Client: The target is acyl-coenzyme A thioesterase 13 from Crocodylia: MRPALTLQSLREVVKRLVDTPGFDRVYDKIKLLSATPGKVVCEMKIEEQHTNRAGTLHGGLAATLVDVVSTVALINTERGEAGVSADMNITYISAPKMGEEILITGQVMKQGRRIAFTTTDLTNKATGKIVAQGRHTKYLGP

The starting minibinder is: DERERRRRRRRDREEIRELARQALRYLRSIRRARRELAELIRSGDMSPDELQFELHYYKHRLWWYELIFDVLVEELEKRRRKADDDDDEDDDD

A model of the two together, with the target as the first chain:
Amino acid sequence: MRPALTLQSLREVVKRLVDTPGFDRVYDKIKLLSATPGKVVCEMKIEEQHTNRAGTLHGGLAATLVDVVSTVALINTERGEAGVSADMNITYISAPKMGEEILITGQVMKQGRRIAFTTTDLTNKATGKIVAQGRHTKYLGP
Amino acid sequence: DERERRRRRRRDREEIRELARQALRYLRSIRRARRELAELIRSGDMSPDELQFELHYYKHRLWWYELIFDVLVEELEKRRRKADDDDDEDDDD
């Protein structure tokens, strides 16, 4: 298998994504910790702007993290395709509070010609408890 | 020591070649996507709604390819500049 992009290159991709004006700024505090072909691990500290009315991680942001981190994992394959979302399923299991850190682990489970299947797990960094589990099916084109 | 410096320069050159290869792969993907889009526009076989969907899909693909391509080119330029500076330091001896 040929090497994927370097960690440094992937970090720069993420930086440019979050620096683009628009919605992607909601996760601008994300940090890419590690990357191997088809798998990336990120972390993010939950701050006030990331919380819902109960002071815990906003469910919409959790879904957005599943979307972006699975896409970065998919880009970090030999094929290097971001694809477009065909289906996304998210199970919310626990709600971390402001001040806690989460790990976001995106992984390509299978990459076919036209469709890729990914998973993304959000876990509490300190406790290891499961925060959310995502499945994201990406269409790679005709 | 001189043996260590030679090995480091060889690795640096290999990294530059890998970045160039990756950048060229994304450049080819950009060119292919643009050709495919031009053919869709020329063909006239699609309804306005179908064309709008395909235009959005291709714009999305190109956006990602161009973002990654720009990252790779900038890293390539940076590493080539460093390699040139290192060669100049050795020539001064």
């Amino acid at each position: 298998m040929r090497p994927a992009l370097t960690l440094q290159s992937l970090r720069e991709v993420v930086k440019r994504l979050v620096d683009t004006p628009g919605f992607d700024r909601v996760y601008d505090k994300i940090k890419l910790l590690s990357a191997t072909p088809g798998k990336v691990v990120c972390e993010m500290k939950i701050e006030e702007q990331h919380t819902n009315r109960a002071g815990t991680l906003h469910g919409g942001l959790a879904a957005t993290l599943v979307d972006v981190v699975s896409t970065v994992a998919l880009i970090n394959t030999e094929r290097g395709e971001a694809g477009v979302s065909a289906d996304m399923n998210i199970t919310y299991i626990s709600a971390p509070k402001m001040g806690e850190e989460i790990l976001i682990t995106g992984q390509v489970m299978k990459q076919g010609r036209r469709i890729a299947f990914t998973t993304t797990d959000l876990t509490n960094k300190a406790t290891g408890k499961i925060v959310a589990q995502g499945r994201h099916t990406k269409y790679l084109g005709p | 020591d001189e043996r260590e410096r030679r090995r480091r320069r060889r690795r640096d050159r290999e990294e530059i070649r890998e970045l160039a290869r990756q950048a060229l792969r994304y450049l080819r993907s950009i060119r292919r996507a643009r050709r495919e889009l031009a053919e869709l526009i020329r063909s006239g076989d699609m309804s306005p709604d179908e064309l709008q969907f395909e235009l959005h899909y291709y714009k999305h693909r190109l956006w990602w390819y161009e973002l990654i391509f720009d990252v790779l080119v900038e890293e390539l330029e940076k590493r080539r500049r460093k390699a040139d500076d290192d060669d100049d330091e050795d020539d001064d001896d």

Consultant: All structures and binding effects discussed here are predicted by computation, not measured.

Client: What does H60N/V71I/E74D/E75L do?

Consultant: Predicted binding is about the same, so the starting design stays. The binder's Asn60 and Asp74 preserve their predecessors' contacts. Ile71 loses touch with target Ser9, while Leu75 settles against target Gln8 and Ser9. A tie can hide opposing effects.

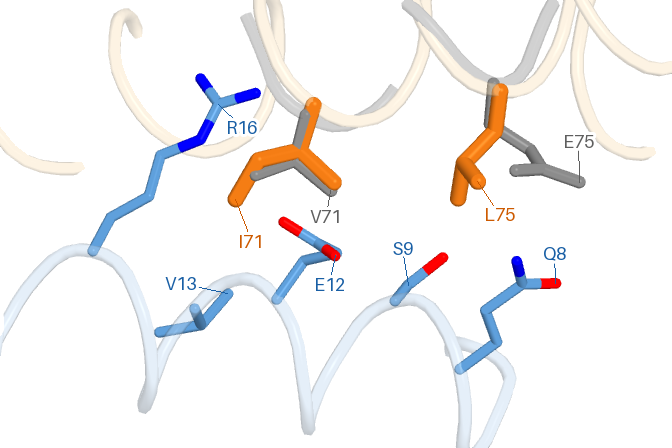
V71I and E75L near target Gln8, Ser9, Glu12, Val13 and Arg16, with old side chains gray, new ones orange and target residues blue. Only one of the repeated predictions is pictured each time, with dashes for its possible hydrogen bonds; only those that persist from model to model count as bonds in the text.

Client: And V71Q alone?

Consultant: It is predicted to bind far worse. Binder Val71, on helix 2, lies against target Ser9, Glu12, Val13 and Arg16. With glutamine, the binder cannot be placed reliably, which suggests that a longer, polar side chain suits this snug spot poorly.

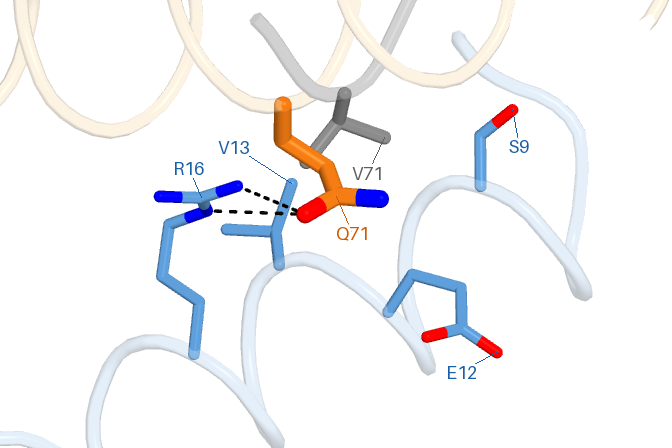
V71Q with target Ser9, Glu12, Val13 and Arg16.

Client: How does R25E/Y26N/I68V/D70N fare?

Consultant: Predicted affinity is lower. Glu25 removes a repulsion with target Arg2, but Asn26 loses the tyrosine's hydrogen bond to the backbone of target Gly80, and the shorter Val68 no longer reaches target Ile75. Position 70 stays peripheral. The losses plausibly outweigh the relief.

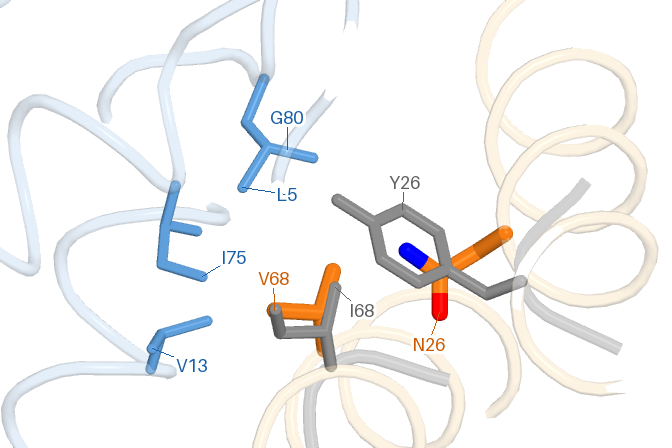
I68V and Y26N with target Leu5, Val13, Ile75 and Gly80.

Client: What about R21N/L67P/E74K/E75T?

Consultant: This set is computed to be highly unfavorable, and no dependable complex emerges. Binder Leu67 normally rests on target Val13 and Arg16, and binder Glu74 forms a salt bridge with that arginine. Proline may disrupt the helix and lysine may repel the arginine, but neither effect is isolated.

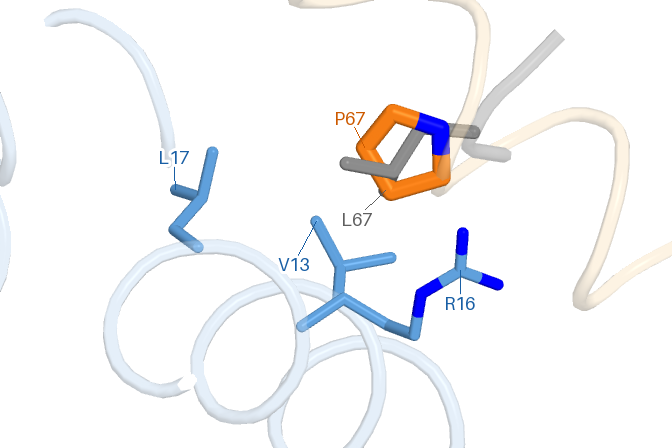
L67P with target Val13, Arg16 and Leu17.

Client: What happens with H60G?

Consultant: Predicted affinity hardly moves, and the starting design remains. Glycine gives up the histidine's hydrogen bond to the backbone of target Gly83 and its contact with Val84. These seem dispensable, though new contacts from binder helix 1 to target Arg2 and Pro3 may compensate.

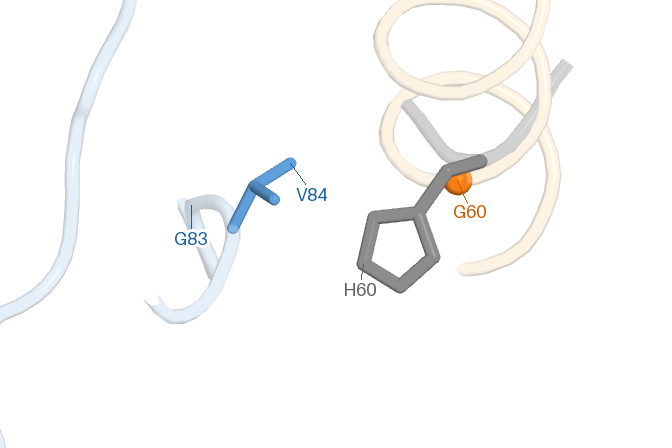
H60G with target Gly83 and Val84.

Client: And E75L by itself?

Consultant: It is predicted to bind better and becomes the best design so far. The glutamate only grazes target Gln8, whereas leucine lies against target Ser9 and Glu12, probably extending the nonpolar face of helix 2 over their carbon atoms. Its companions in the first design may have masked this benefit.

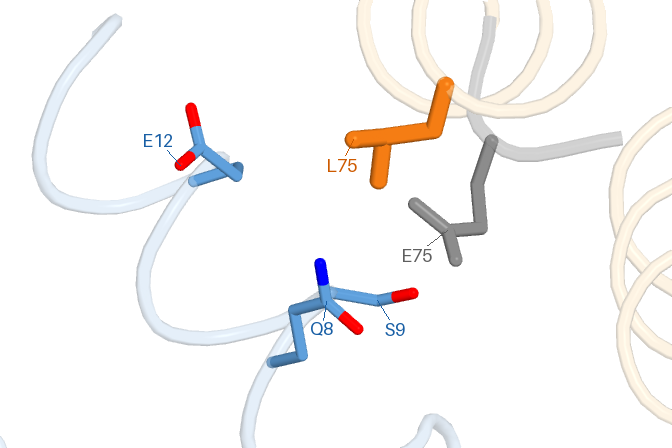
E75L with target Gln8, Ser9 and Glu12.

Client: On that background, what does R25L/Y57E/L67F/L72Y do?

Consultant: Predicted binding is stronger, and all four replacements carry forward. The binder shifts: its Phe67 reaches target Leu17, its Tyr72 meets target Met1 and Ser9, and its Glu15 and Leu19 cover target Leu5. Meanwhile Leu25 and Glu57 lose hydrogen bonds to the target backbone, with Glu57 touching only target Val84, so not every replacement necessarily helps.

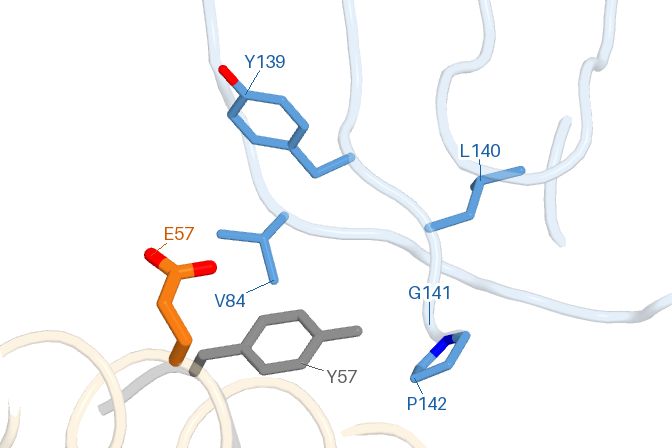
Y57E with target Val84, Tyr139, Leu140, Gly141 and Pro142.

Client: How about Q22F/E36I/H60S/W64V?

Consultant: Predicted affinity is far lower, with no trustworthy placement of the binder. Its Trp64 normally spans target Leu17, Thr71, Ile75 and Ala82, a largely nonpolar patch that valine could hardly fill. That is a likely cause, although a bulky Phe22 near the target's N-terminus could also interfere.

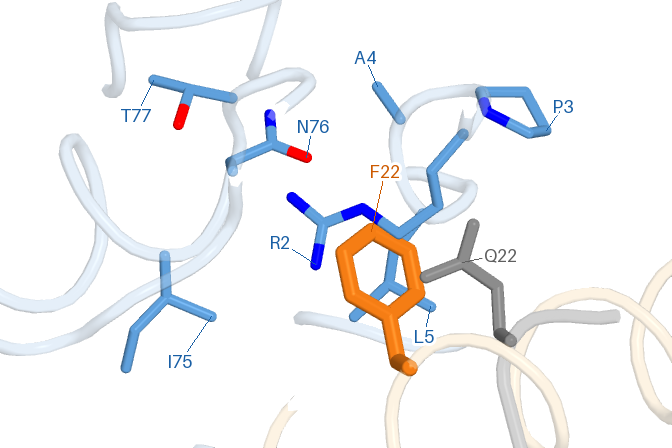
Q22F with target Arg2, Pro3, Leu5 and Ile75 among the residues drawn.

Client: What comes of E18T/Q22N/H60N/L75E?

Consultant: The design is predicted to bind much worse. Binder positions 18 and 22 let go of target Met1, and helix 1 also loses target Leu5. Asn60 and Glu75 gain hydrogen bonds to target Gly83 and Ser9, respectively, but these apparently cannot replace the lost packing, including that of binder Leu75.

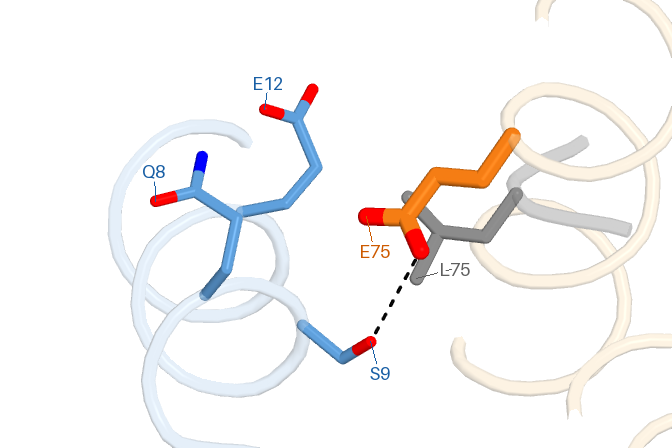
L75E with target Gln8, Ser9 and Glu12.

Client: And R11Y/E36D/D70I/L75I?

Consultant: Predicted binding is far weaker, and the binder's position is uncertain. Of the replaced residues, only Leu75 makes substantial contact, with target Ser9 and Glu12. Isoleucine branches nearer the backbone and favors helices less, but the contacts do not explain so large a drop.

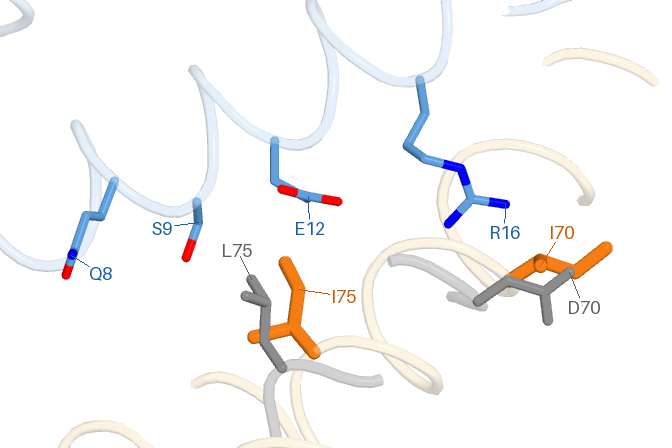
L75I and D70I with target Gln8, Ser9, Glu12 and Arg16.

Client: What does R10W/R11E/Y65R/V71N give?

Consultant: It is computed to be strongly unfavorable. Trp10 and Glu11 sit by target Arg2, Arg65 trades the tyrosine's packing and hydrogen bond with target Glu81 for a salt bridge, and Asn71 bonds to the backbone of target Ser9. Burying polar groups means stripping away their water, a cost that could explain trouble with both asparagine and glutamine at 71.

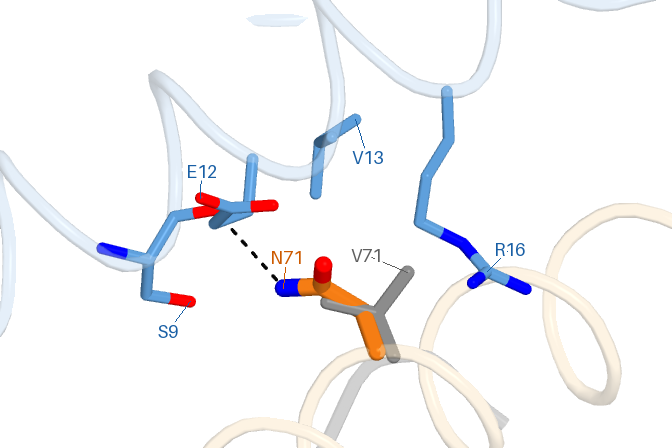
V71N with target Ser9, Glu12, Val13 and Arg16.

Client: How does E15D/Y65F/V71I/E74R compare?

Consultant: Predicted affinity is much lower, and no reliable arrangement is found. Arg74 puts a positive charge where glutamate pairs with target Arg16, Phe65 lacks the hydroxyl for bonding to target Glu81, and Asp15 shortens a side chain resting on target Leu5. Any of these could contribute, as could the larger Ile71.

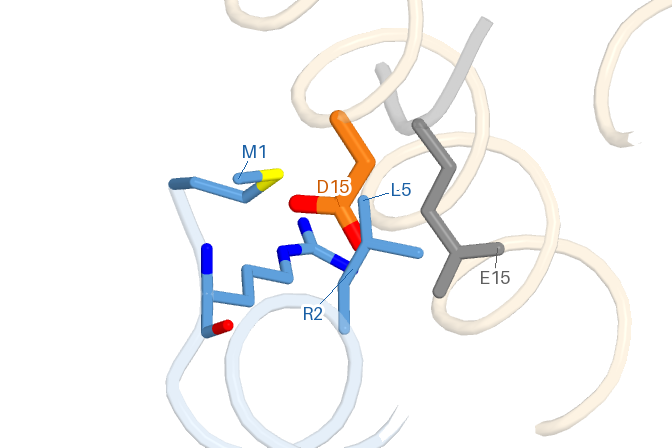
E15D, laid onto the earlier design's pose, with target Met1, Arg2 and Leu5.

Client: What about L25K/E57F/L62I/E74D?

Consultant: This is predicted to bind better, making it the best design so far. Phe57 extends from target Val84 to Leu140, Gly141 and Pro142, and Lys25 hydrogen-bonds to the backbone of target Glu78. Asp74 keeps the salt bridge to target Arg16 without crowding the target's negative Glu12, while Ile62 makes no lasting contact. The gain may be shared among several replacements.

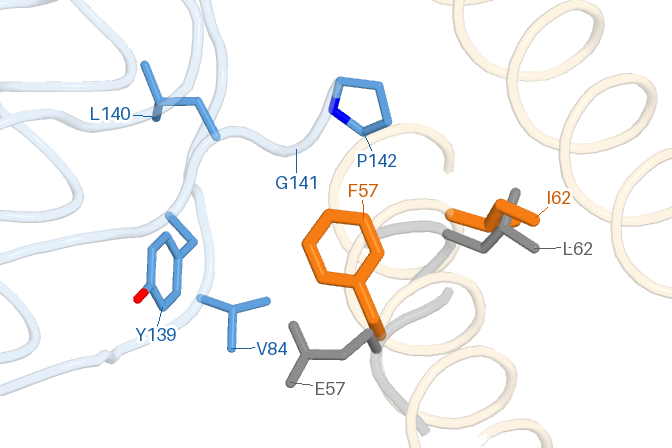
E57F and L62I with target Val84, Tyr139, Leu140, Gly141 and Pro142.

Client: And I68L?

Consultant: The replacement is computed to be favorable and is kept. Leucine retains the contact with target Ile75 and adds target Val13. Since it is the same size as isoleucine, the benefit probably comes from a shape that better bridges these hydrophobic residues.

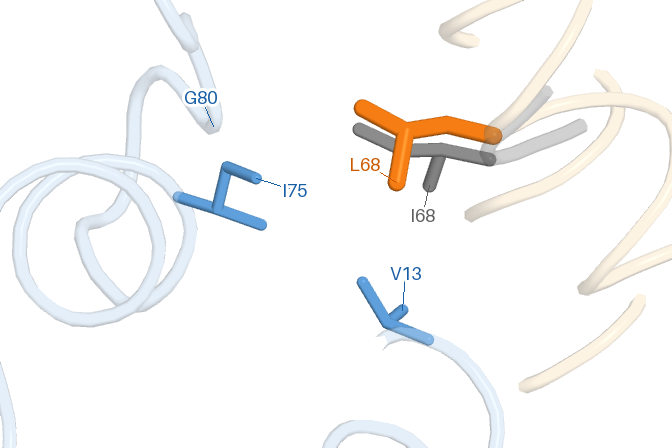
I68L with target Val13, Ile75 and Gly80.

Client: What is the effect of D49A?

Consultant: Predicted binding is essentially unchanged, so binder Asp49 stays. Neither side chain touches the target consistently, which fits the lack of effect.

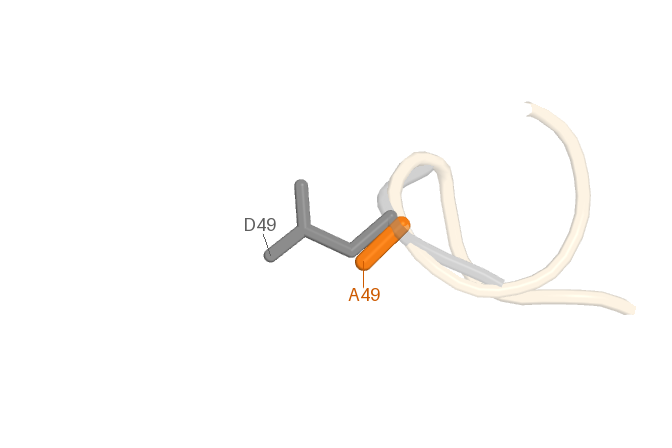
D49A, with no target residue close enough to be drawn.

Client: And Q22H?

Consultant: Predicted affinity is similar, and binder Gln22 is retained. Histidine leans on target Met1 just as glutamine does, so either seems adequate here.

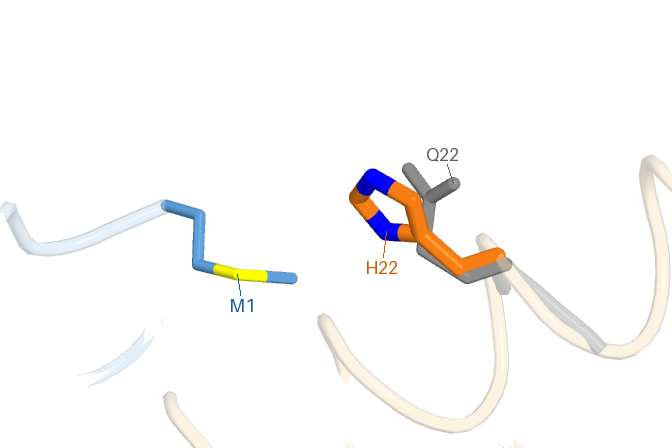
Q22H with target Met1.

Client: What does Y26N do alone?

Consultant: It is predicted to bind far worse. Binder Tyr26 lies against target Gly80 and hydrogen-bonds to its backbone, and asparagine does neither. Binder Glu15 also moves from target Leu5 to Thr6 and Ser9. Glycine leaves the backbone accessible, and the long tyrosine may use it to anchor helix 1.

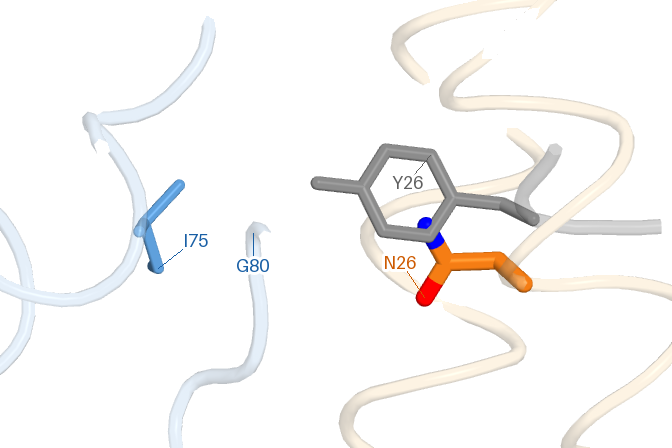
Y26N with target Ile75 and Gly80.

Client: How does Y26Q/F57Y/D74W/L75K fare?

Consultant: Predicted binding is much weaker. Gln26 keeps the hydrogen bond to target Gly80 but not the ring's packing, and Tyr57 loses target Gly141. Trp74 cannot form a salt bridge with target Arg16, and Lys75 merely brushes target Gln8 and Ser9. These losses cannot be weighed separately.

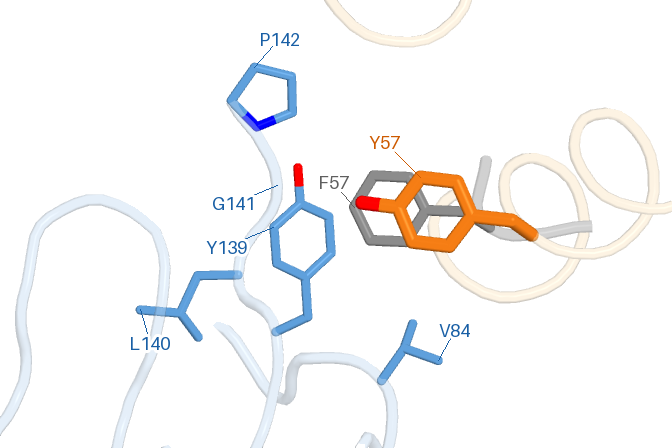
F57Y with target Val84, Tyr139, Leu140, Gly141 and Pro142.

Client: Which design is best overall?

Consultant: The one reached with I68L, which carries R25K/Y57F/L62I/L67F/I68L/L72Y/E74D/E75L. It is predicted to bind far better than the start, with a confidently modelled interface: DERERRRRRRRDREEIRELARQALKYLRSIRRARRELAELIRSGDMSPDELQFELHFYKHRIWWYEFLFDVYVDLLEKRRRKADDDDDEDDDD

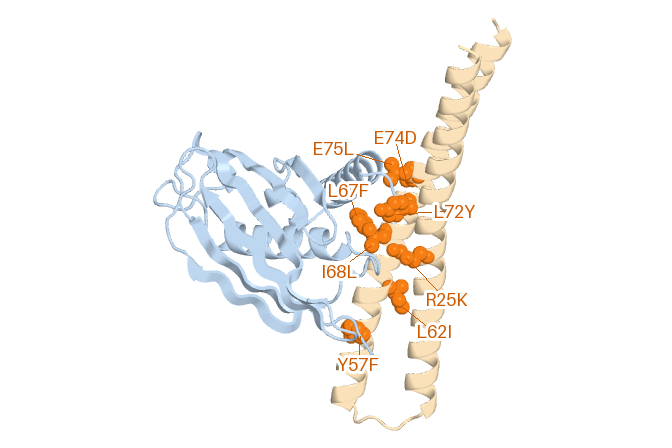
The final complex, with the target pale blue, the binder pale orange and side chains that differ from the start as orange spheres.

Client: What does this target want from a binder?

Consultant: The predictions favor a hydrophobic face along helix 2, where Trp63, Trp64, Phe67, Leu68 and Val71 cover the target around its Val13, Leu17 and Ile75, and binder Leu75 continues onto target Ser9 and Glu12. Single replacements support leucine at 68 and 75, and compact valine over glutamine at 71. On helix 1, they support Tyr26 against target Gly80.

With evidence only from combined replacements, the predictions also favor Phe57 by target Val84, Tyr65 by target Glu81, an acidic residue at 74 facing target Arg16, and helix 1 contacts with target Met1 and Leu5. Binder positions 49 and 60 appear tolerant. The predictions argue against polar residues at 71 and shrinking Tyr26 and, less directly, against shrinking Trp64, proline at 67 or positive charge at 74. Extra hydrogen bonds and salt bridges do not appear to make up for lost packing.